Side-chain substitutions in a nanobody against COX assembly mitochondrial protein

The target is COX assembly mitochondrial protein from Saccharomycetales.

Target sequence: MSYRKEYDGVDLPTNPNMPVWVLTPKEEQVIFERWRAKTFARCDSLIKAYVECSNSYENPIDAMKKCEEANQRSLGCVAKYQTMEYLDQERDILIAEKKVKQKAYREKLKQAQAAKEV

Starting nanobody (VHH), numbered sequentially along the chain: EVKLVESGGGLVQPGGSLRLSCAASGQWSILLISGWYRQTPGKQRDLVADIFRGDISNYGDSVKGRFTISRDNTKNTVYLQMNSLKPEDTAVYYCARYHYLSGRRITYWGQGTQVTVSS

Computed backbone of the complex, before any changes:
Amino acid sequence: MSYRKEYDGVDLPTNPNMPVWVLTPKEEQVIFERWRAKTFARCDSLIKAYVECSNSYENPIDAMKKCEEANQRSLGCVAKYQTMEYLDQERDILIAEKKVKQKAYREKLKQAQAAKEV
Amino acid sequence: EVKLVESGGGLVQPGGSLRLSCAASGQWSILLISGWYRQTPGKQRDLVADIFRGDISNYGDSVKGRFTISRDNTKNTVYLQMNSLKPEDTAVYYCARYHYLSGRRITYWGQGTQVTVSS
């Protein structure tokens, strides 16, 4: 199961009468969780290498020493993607999703009203 | 492989402060997200706060502005400073460390520490 699927399918508590850029606490949480999850996904191979290195040593002190380079490569990758630029991208994505949902809602209301006028 | 030990819980009056600590031993990864969850009887564990790399933090709505999460890498310890405590903050507080790998969230939990806010 993908952490991206977990958040892609979440029903957002969106008020259709509010501008799309007005975000609820739940929407802010979704943006933050997506941002974090995508950071890890972009660095998955390096994080996997670090985890495998760390797990190959029984002594935690040895794991820290012997896997230092793998750890630093993982941190460098994470630092590259855990930035405000990528957070803003996730914000833009969620706002675009809200626009689509609002448009679909308005179309549904139009169809319902037209049916009543027949 | 990761062992988490919480401390610092107790009884405090409304408006008071507590500082929770979570020390980690065993295999330790600086990439793990460190967090605090809390649970009242009959309810699921709720996010209180978490911190990634010591500089990116996330808070539950009910604790924003009152609680602060921080991390001391030299002691491999995560702290939760709880100010302006309310009776509604009464719960068992659990330390957690977690990360994502291959699309899955992997979480390590502590045993919990009781925080009681009562006059």

All structures and effects on binding described here are computed, not measured.

1. The first round makes S57T in the starting design, which serves as the template, the best design so far. The binder's Ser57, in CDR2, only grazes target Phe32. Predicted binding is essentially unchanged, and the template keeps serine. Threonine grazes the same ring, and binder Leu101 picks up a contact with target Ile47. The added methyl group probably lies too far toward the edge of the interface to matter.

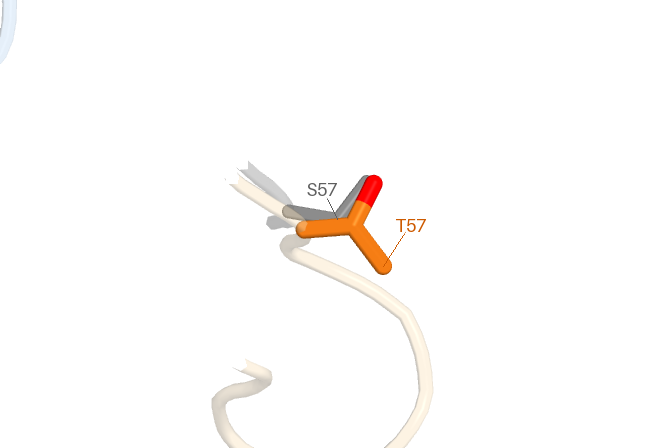
Close-up of S57T, with the old side chain in gray and the new one in orange; target residues, blue in other close-ups, are too distant to be drawn. Here and below, any dashes link polar atoms that lie close in one sampled model; some don't hold up in repeat predictions, and the text doesn't count them.

2. Y100R replaces a CDR3 tyrosine that rests against target Arg36 and Phe40. The variant is a poorer predicted binder and is set aside. It cannot be placed reliably on the target, so its contacts are unknown. Arginine gives up the aromatic ring and would bring a positive charge near target Arg36, either of which could be costly.

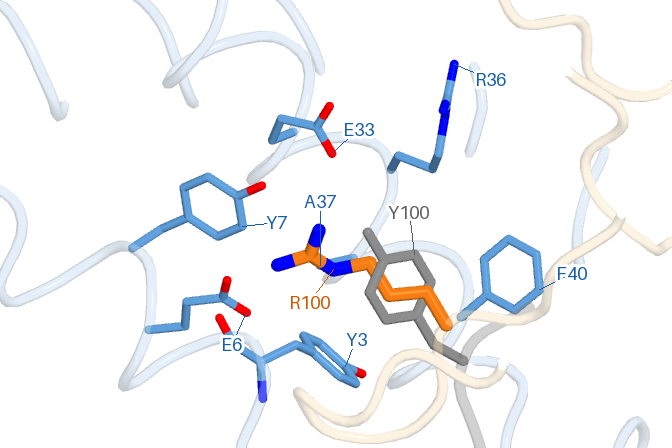
Y100R laid onto the template's pose, with target residues including Glu33, Arg36, Ala37 and Phe40.

3. R53L changes a CDR2 arginine that just brushes target Ala79. The substitution is computed to be favorable, and the variant becomes the template. Leu53 settles against target Val78, while binder Leu101 gains contact with target Ile47. This face of the target helix presents Leu75, Val78 and Ala79, a nonpolar patch that probably suits leucine better than a long, charged side chain.

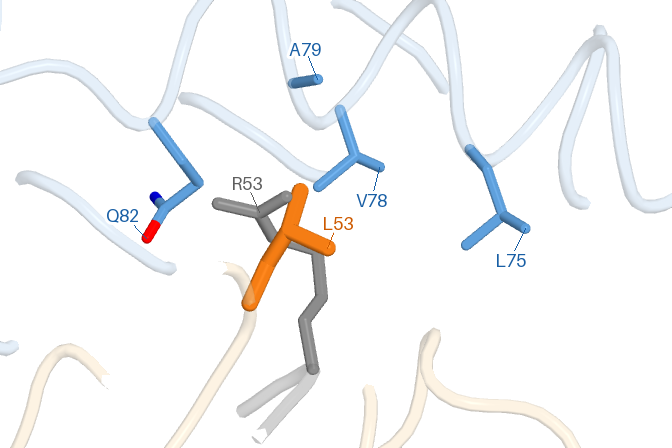
R53L beside target Leu75, Val78, Ala79 and Gln82.

4. I30G removes a CDR1 side chain that lies against target Leu75. The result is a better predicted binder, so Gly30 is carried forward. Glycine scarcely reaches Leu75, but the neighboring binder Leu31 recovers a contact with target Ile47 that it had in the starting design. Less bulk or a freer backbone may let the loop seat Leu31 more comfortably, outweighing the packing that is given up.

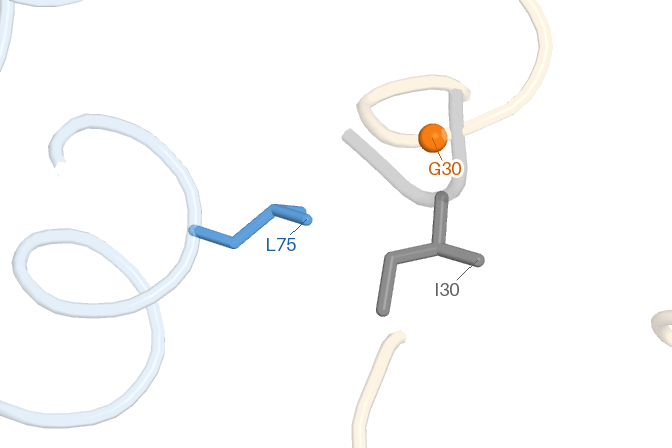
I30G beside target Leu75.

5. G54N adds a side chain at a CDR2 position with no consistent target contact. This is computed to be unfavorable, and glycine stays. Asn54 lies against target Gln82 and hydrogen-bonds to it, and binder Phe52 gains contact with target Trp35, so the contacts do not explain the result. Perhaps the turn prefers glycine, or the new hydrogen bond fails to repay the cost of stripping water from the polar groups.

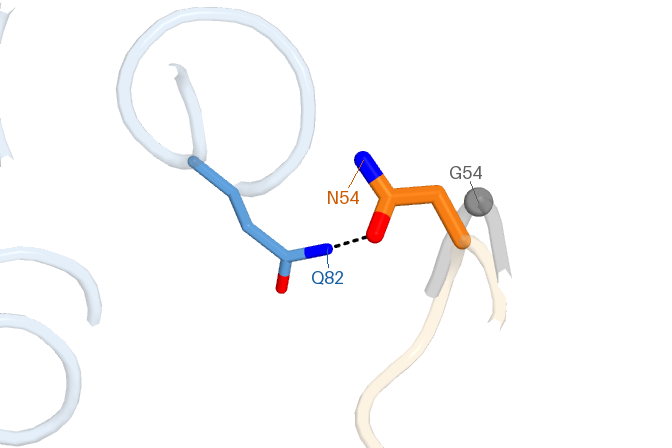
G54N beside target Gln82.

6. D50M exchanges the CDR2 aspartate that forms a salt bridge with target Arg36 for methionine. The variant is a far poorer predicted binder, and the template retains Asp50. No dependable bound arrangement emerges. Methionine is longer and uncharged, so the likely cause is that Arg36 loses its countercharge while still being covered by binder Ile33 and Tyr100.

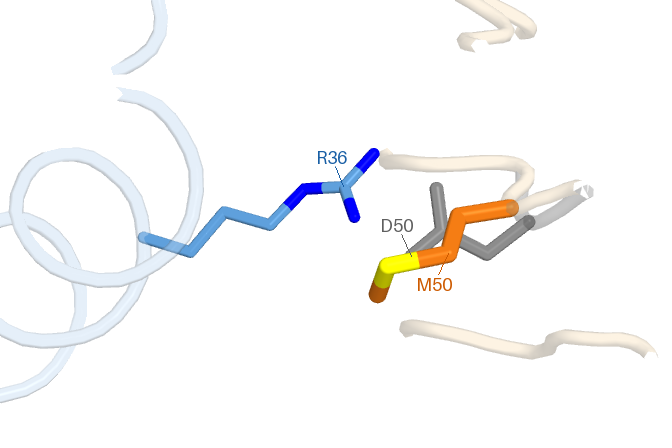
D50M laid onto the template's pose, with target Arg36.

7. W28I replaces a CDR1 tryptophan that has no persistent contact with the target. This round yields a better predicted binder, which becomes the template. Ile28 makes no persistent contact in this model either, leaving the gain without a direct explanation. One possibility is that the loop is easier to accommodate without the bulky indole ring.

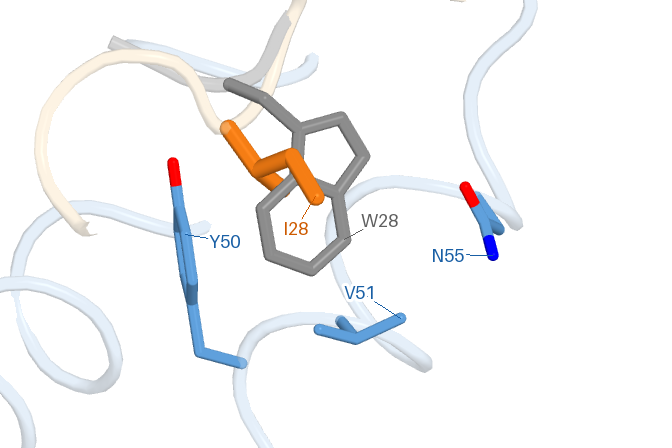
W28I with target Tyr50, Val51 and Asn55.

8. S102V alters a CDR3 serine that, in the current template, hydrogen-bonds to target Lys48 and makes a backbone hydrogen bond to target Asp44. The substitution is computed to be strongly unfavorable and is dropped. Val102 keeps the bond to Asp44 but not the one to Lys48. The binder also shifts, and its Ile56 loses both packing with target Phe32 and a backbone hydrogen bond to target Arg36. A branched, nonpolar group probably fits badly beside the charged Asp44 and Lys48, with effects that spread across the interface.

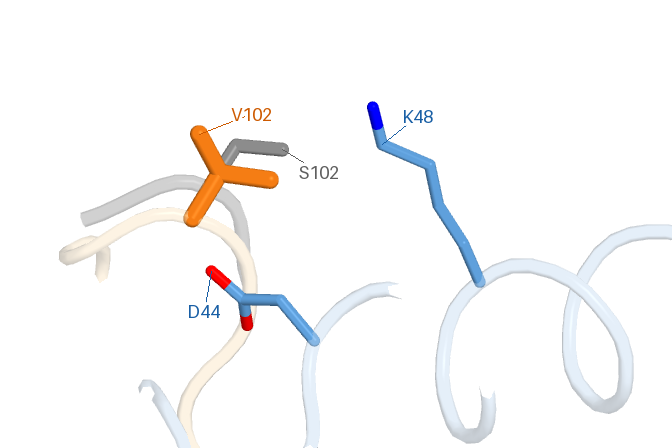
S102V beside target Asp44 and Lys48.

9. L101S shortens the CDR3 leucine that sits against target Ile47 and Lys48. A much poorer predicted binder results, so Leu101 remains. The variant's position on the target is too uncertain to assign contacts. Leucine can cover both Ile47 and the hydrocarbon stem of Lys48, which a small, polar serine presumably cannot do.

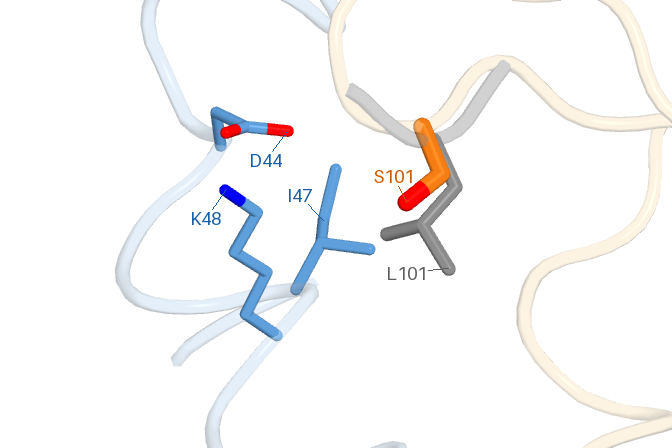
L101S with target Asp44, Ile47 and Lys48.

10. H99L changes a CDR3 histidine that leans on target Phe40. The substitution is computed to be favorable and joins the template. Leu99 meets the same ring, while binder Gln27 gains contact with target Ala63 and binder Leu53 with target Ala79. Leucine may be the better partner for Phe40 because it has no polar nitrogens to bury, and the added contacts suggest a snugger overall fit.

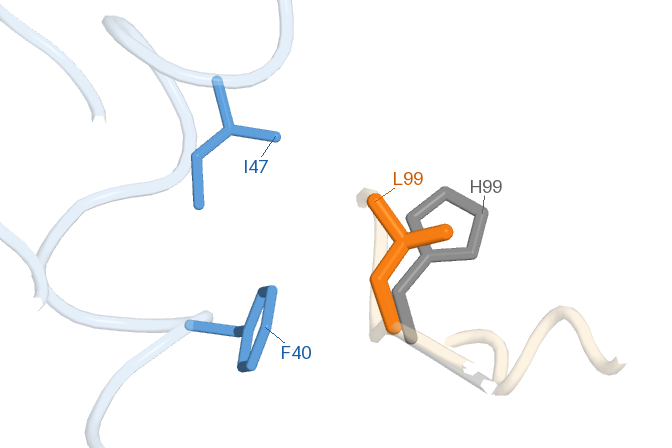
H99L beside target Phe40 and Ile47.

11. Q27N trims a methylene from a CDR1 glutamine that contacts target Ser54 and Ala63 and has a backbone hydrogen bond to target Tyr50. Predicted binding stays about level, and the template keeps Gln27. Asn27 only skims target Ser54, Pro60, Ala63 and Met64, and binder Leu31 loses contact with target Ile47. Since these losses cost so little, the glutamine's particular contacts appear dispensable.

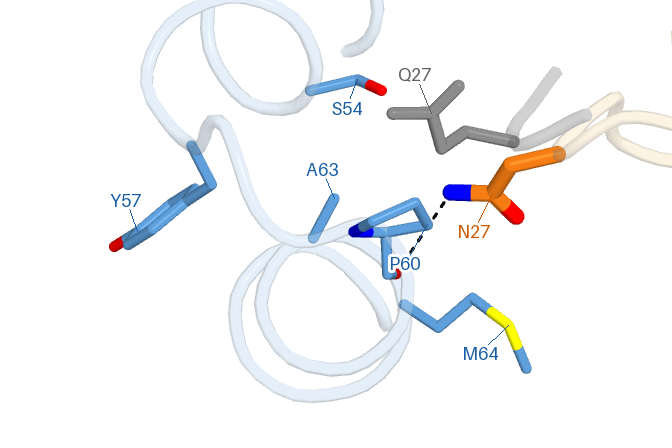
Q27N with target Ser54, Tyr57, Pro60, Ala63 and Met64.

12. Y100L puts leucine in place of the CDR3 tyrosine, which now spans target Arg36, Ala37 and Phe40. The variant is a far poorer predicted binder and is not kept. Leu100 reaches only Phe40, and the binder moves on the target. Its Gln27 and Leu53 part from target Ala63 and Ala79, respectively, and its Ile56 loses the backbone hydrogen bond to target Arg36. Nonpolar character alone seems insufficient here, and the reach and flat face of tyrosine probably matter.

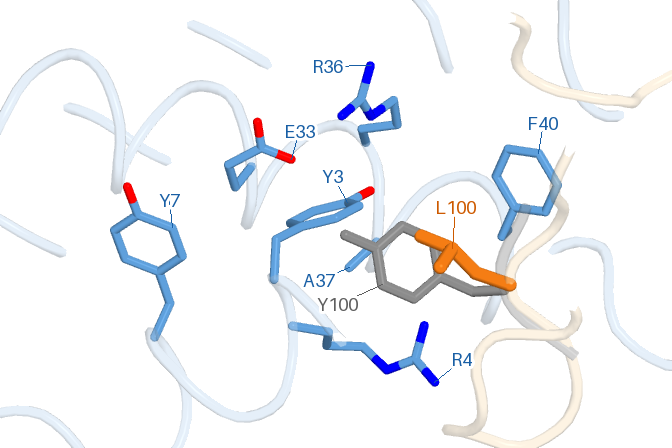
Y100L among target residues including Tyr7, Glu33, Arg36, Ala37 and Phe40.

13. I33L swaps the CDR1 isoleucine lying against target Arg36 and Phe40 for its isomer. This is computed to be strongly unfavorable, so Ile33 stays. Leu33 touches the same residues, but binder Phe52 trades its contact with target Val78 for one with Arg36. Binder Leu53 also leaves target Ala79, and binder Ile56 loses its backbone hydrogen bond to Arg36. Moving the side chain's branch point apparently disturbs the adjacent CDR2, even though size and hydrophobicity hardly change.

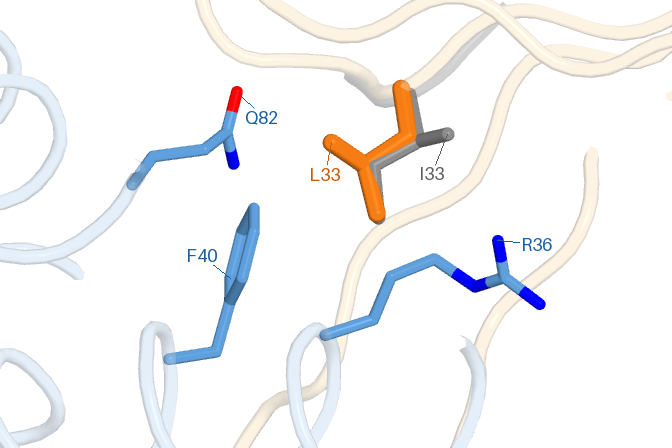
I33L with target Arg36, Phe40 and Gln82.

14. S57F introduces an aromatic ring where the CDR2 serine lightly touches target Phe32. The round gives a much poorer predicted binder, and the template is unchanged. Phe57 finds no lasting partner on the target. The binder shifts, losing the contact of its Gln27 with target Ala63 and the backbone hydrogen bond of its Ile56 with target Arg36. Because threonine is tolerated here, the ring's bulk is the likely problem.

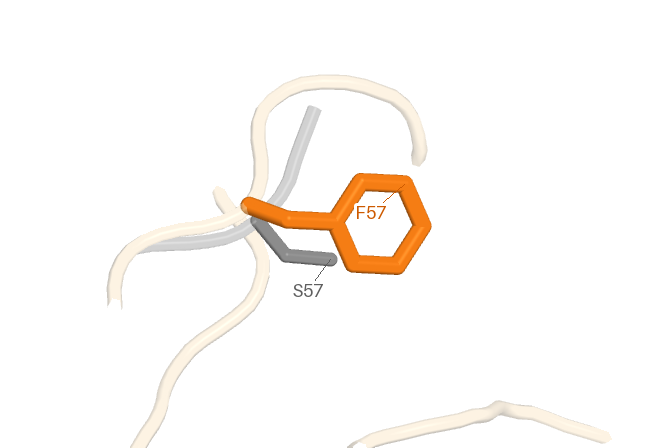
S57F with the template laid onto the variant's pose; no target residue is near enough to be drawn.

15. I28A cuts back a CDR1 isoleucine that, in the current template, rests on target Tyr50. The substitution is computed to be roughly neutral, and Ile28 is retained. Ala28 has no stable target contact, and binder Gln27 loses target Ala63, but binder Ser29 now meets Tyr50 and may compensate. With alanine and isoleucine performing alike, the gain in round 7 plausibly comes from removing tryptophan.

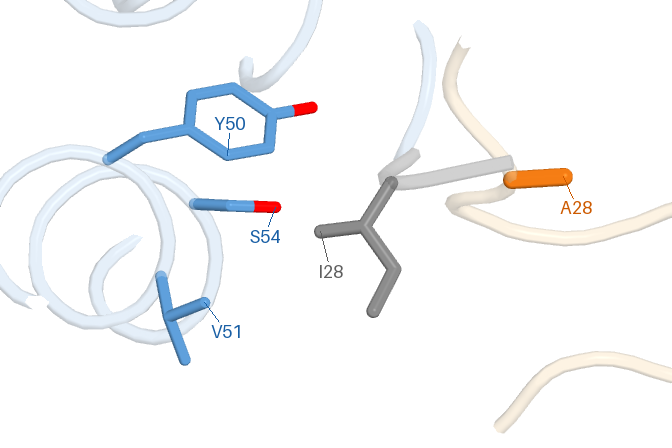
I28A with target Tyr50, Val51 and Ser54.

16. I33N places a polar amide where the CDR1 isoleucine meets target Arg36 and Phe40. The variant is a far poorer predicted binder and is discarded. Its placement on the target is unresolved. Asparagine is probably ill suited to burial against Phe40, and together with the leucine result this suggests that the site needs both the shape and the nonpolar surface of isoleucine.

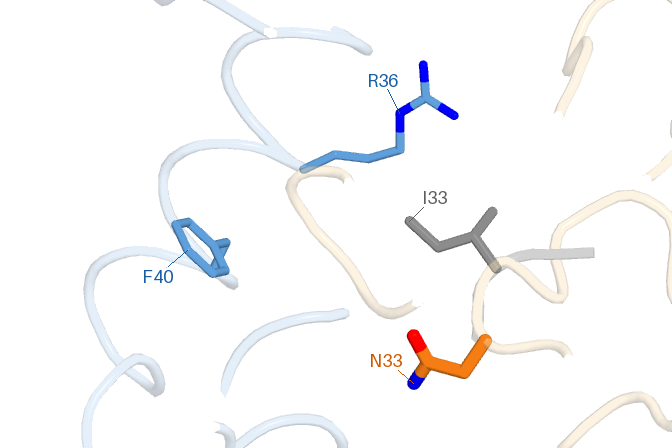
I33N with target Arg36 and Phe40.

17. Y100I substitutes isoleucine for the CDR3 tyrosine covering target Arg36, Ala37 and Phe40. The change is computed to be strongly unfavorable, and Tyr100 stays. The model offers no trustworthy pose from which to read contacts. Like arginine and leucine, isoleucine lacks the broad ring that seems to fit this helix face, although none of these variants separates the role of the ring from that of its hydroxyl.

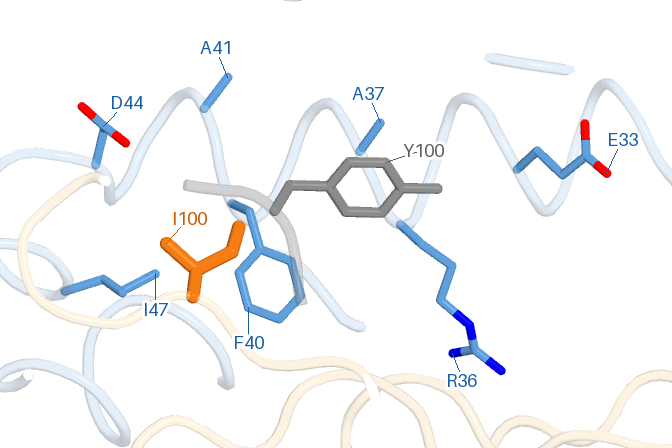
Y100I laid onto the template's pose, with target residues including Arg36, Ala37, Phe40 and Asp44.

The best design overall is the template from round 10, which carries W28I/I30G/R53L/H99L. It is a far better predicted binder than the starting design, and its interface is modelled with moderate confidence.

Final sequence: EVKLVESGGGLVQPGGSLRLSCAASGQISGLLISGWYRQTPGKQRDLVADIFLGDISNYGDSVKGRFTISRDNTKNTVYLQMNSLKPEDTAVYYCARYLYLSGRRITYWGQGTQVTVSS

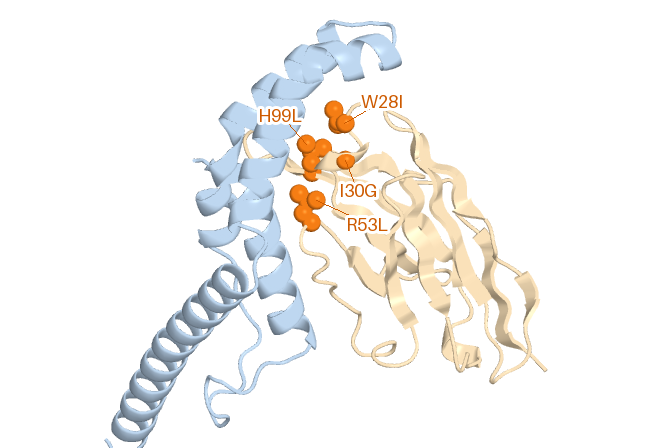
The whole final complex, with the target in pale blue, the binder in pale orange and the side chains that differ from the start as orange spheres.

The predictions favor a binder built around target Arg36 and Phe40. On the binder, this calls for an acidic Asp50 to pair with the arginine, a β-branched Ile33 and an aromatic Tyr100 against both residues, and a nonpolar Leu99 beside the phenylalanine. Further along the target, binder Leu101 supplies hydrophobic cover for Ile47 and Lys48, while the small, polar binder Ser102 suits the surroundings of target Asp44.

At the target's Leu75, Val78 and Ala79 patch, leucine is preferred to arginine at binder position 53. Binder Leu31, Phe52 and Ile56 add packing in the model, though none is tested by substitution. Around these contacts, the predictions favor modest side chains on the binder: glycine at 30 and 54, isoleucine or alanine at 28, and serine or threonine at 57. Position 27 accepts either glutamine or asparagine.

The changes to avoid, by these predictions, are removing the charge at binder position 50, replacing the ring at 100, making 33 or 101 polar, putting valine at 102 and placing large aromatics at 28 or 57. Even leucine for isoleucine at 33 is heavily penalized, which suggests that the center of this site selects for shape as well as hydrophobicity.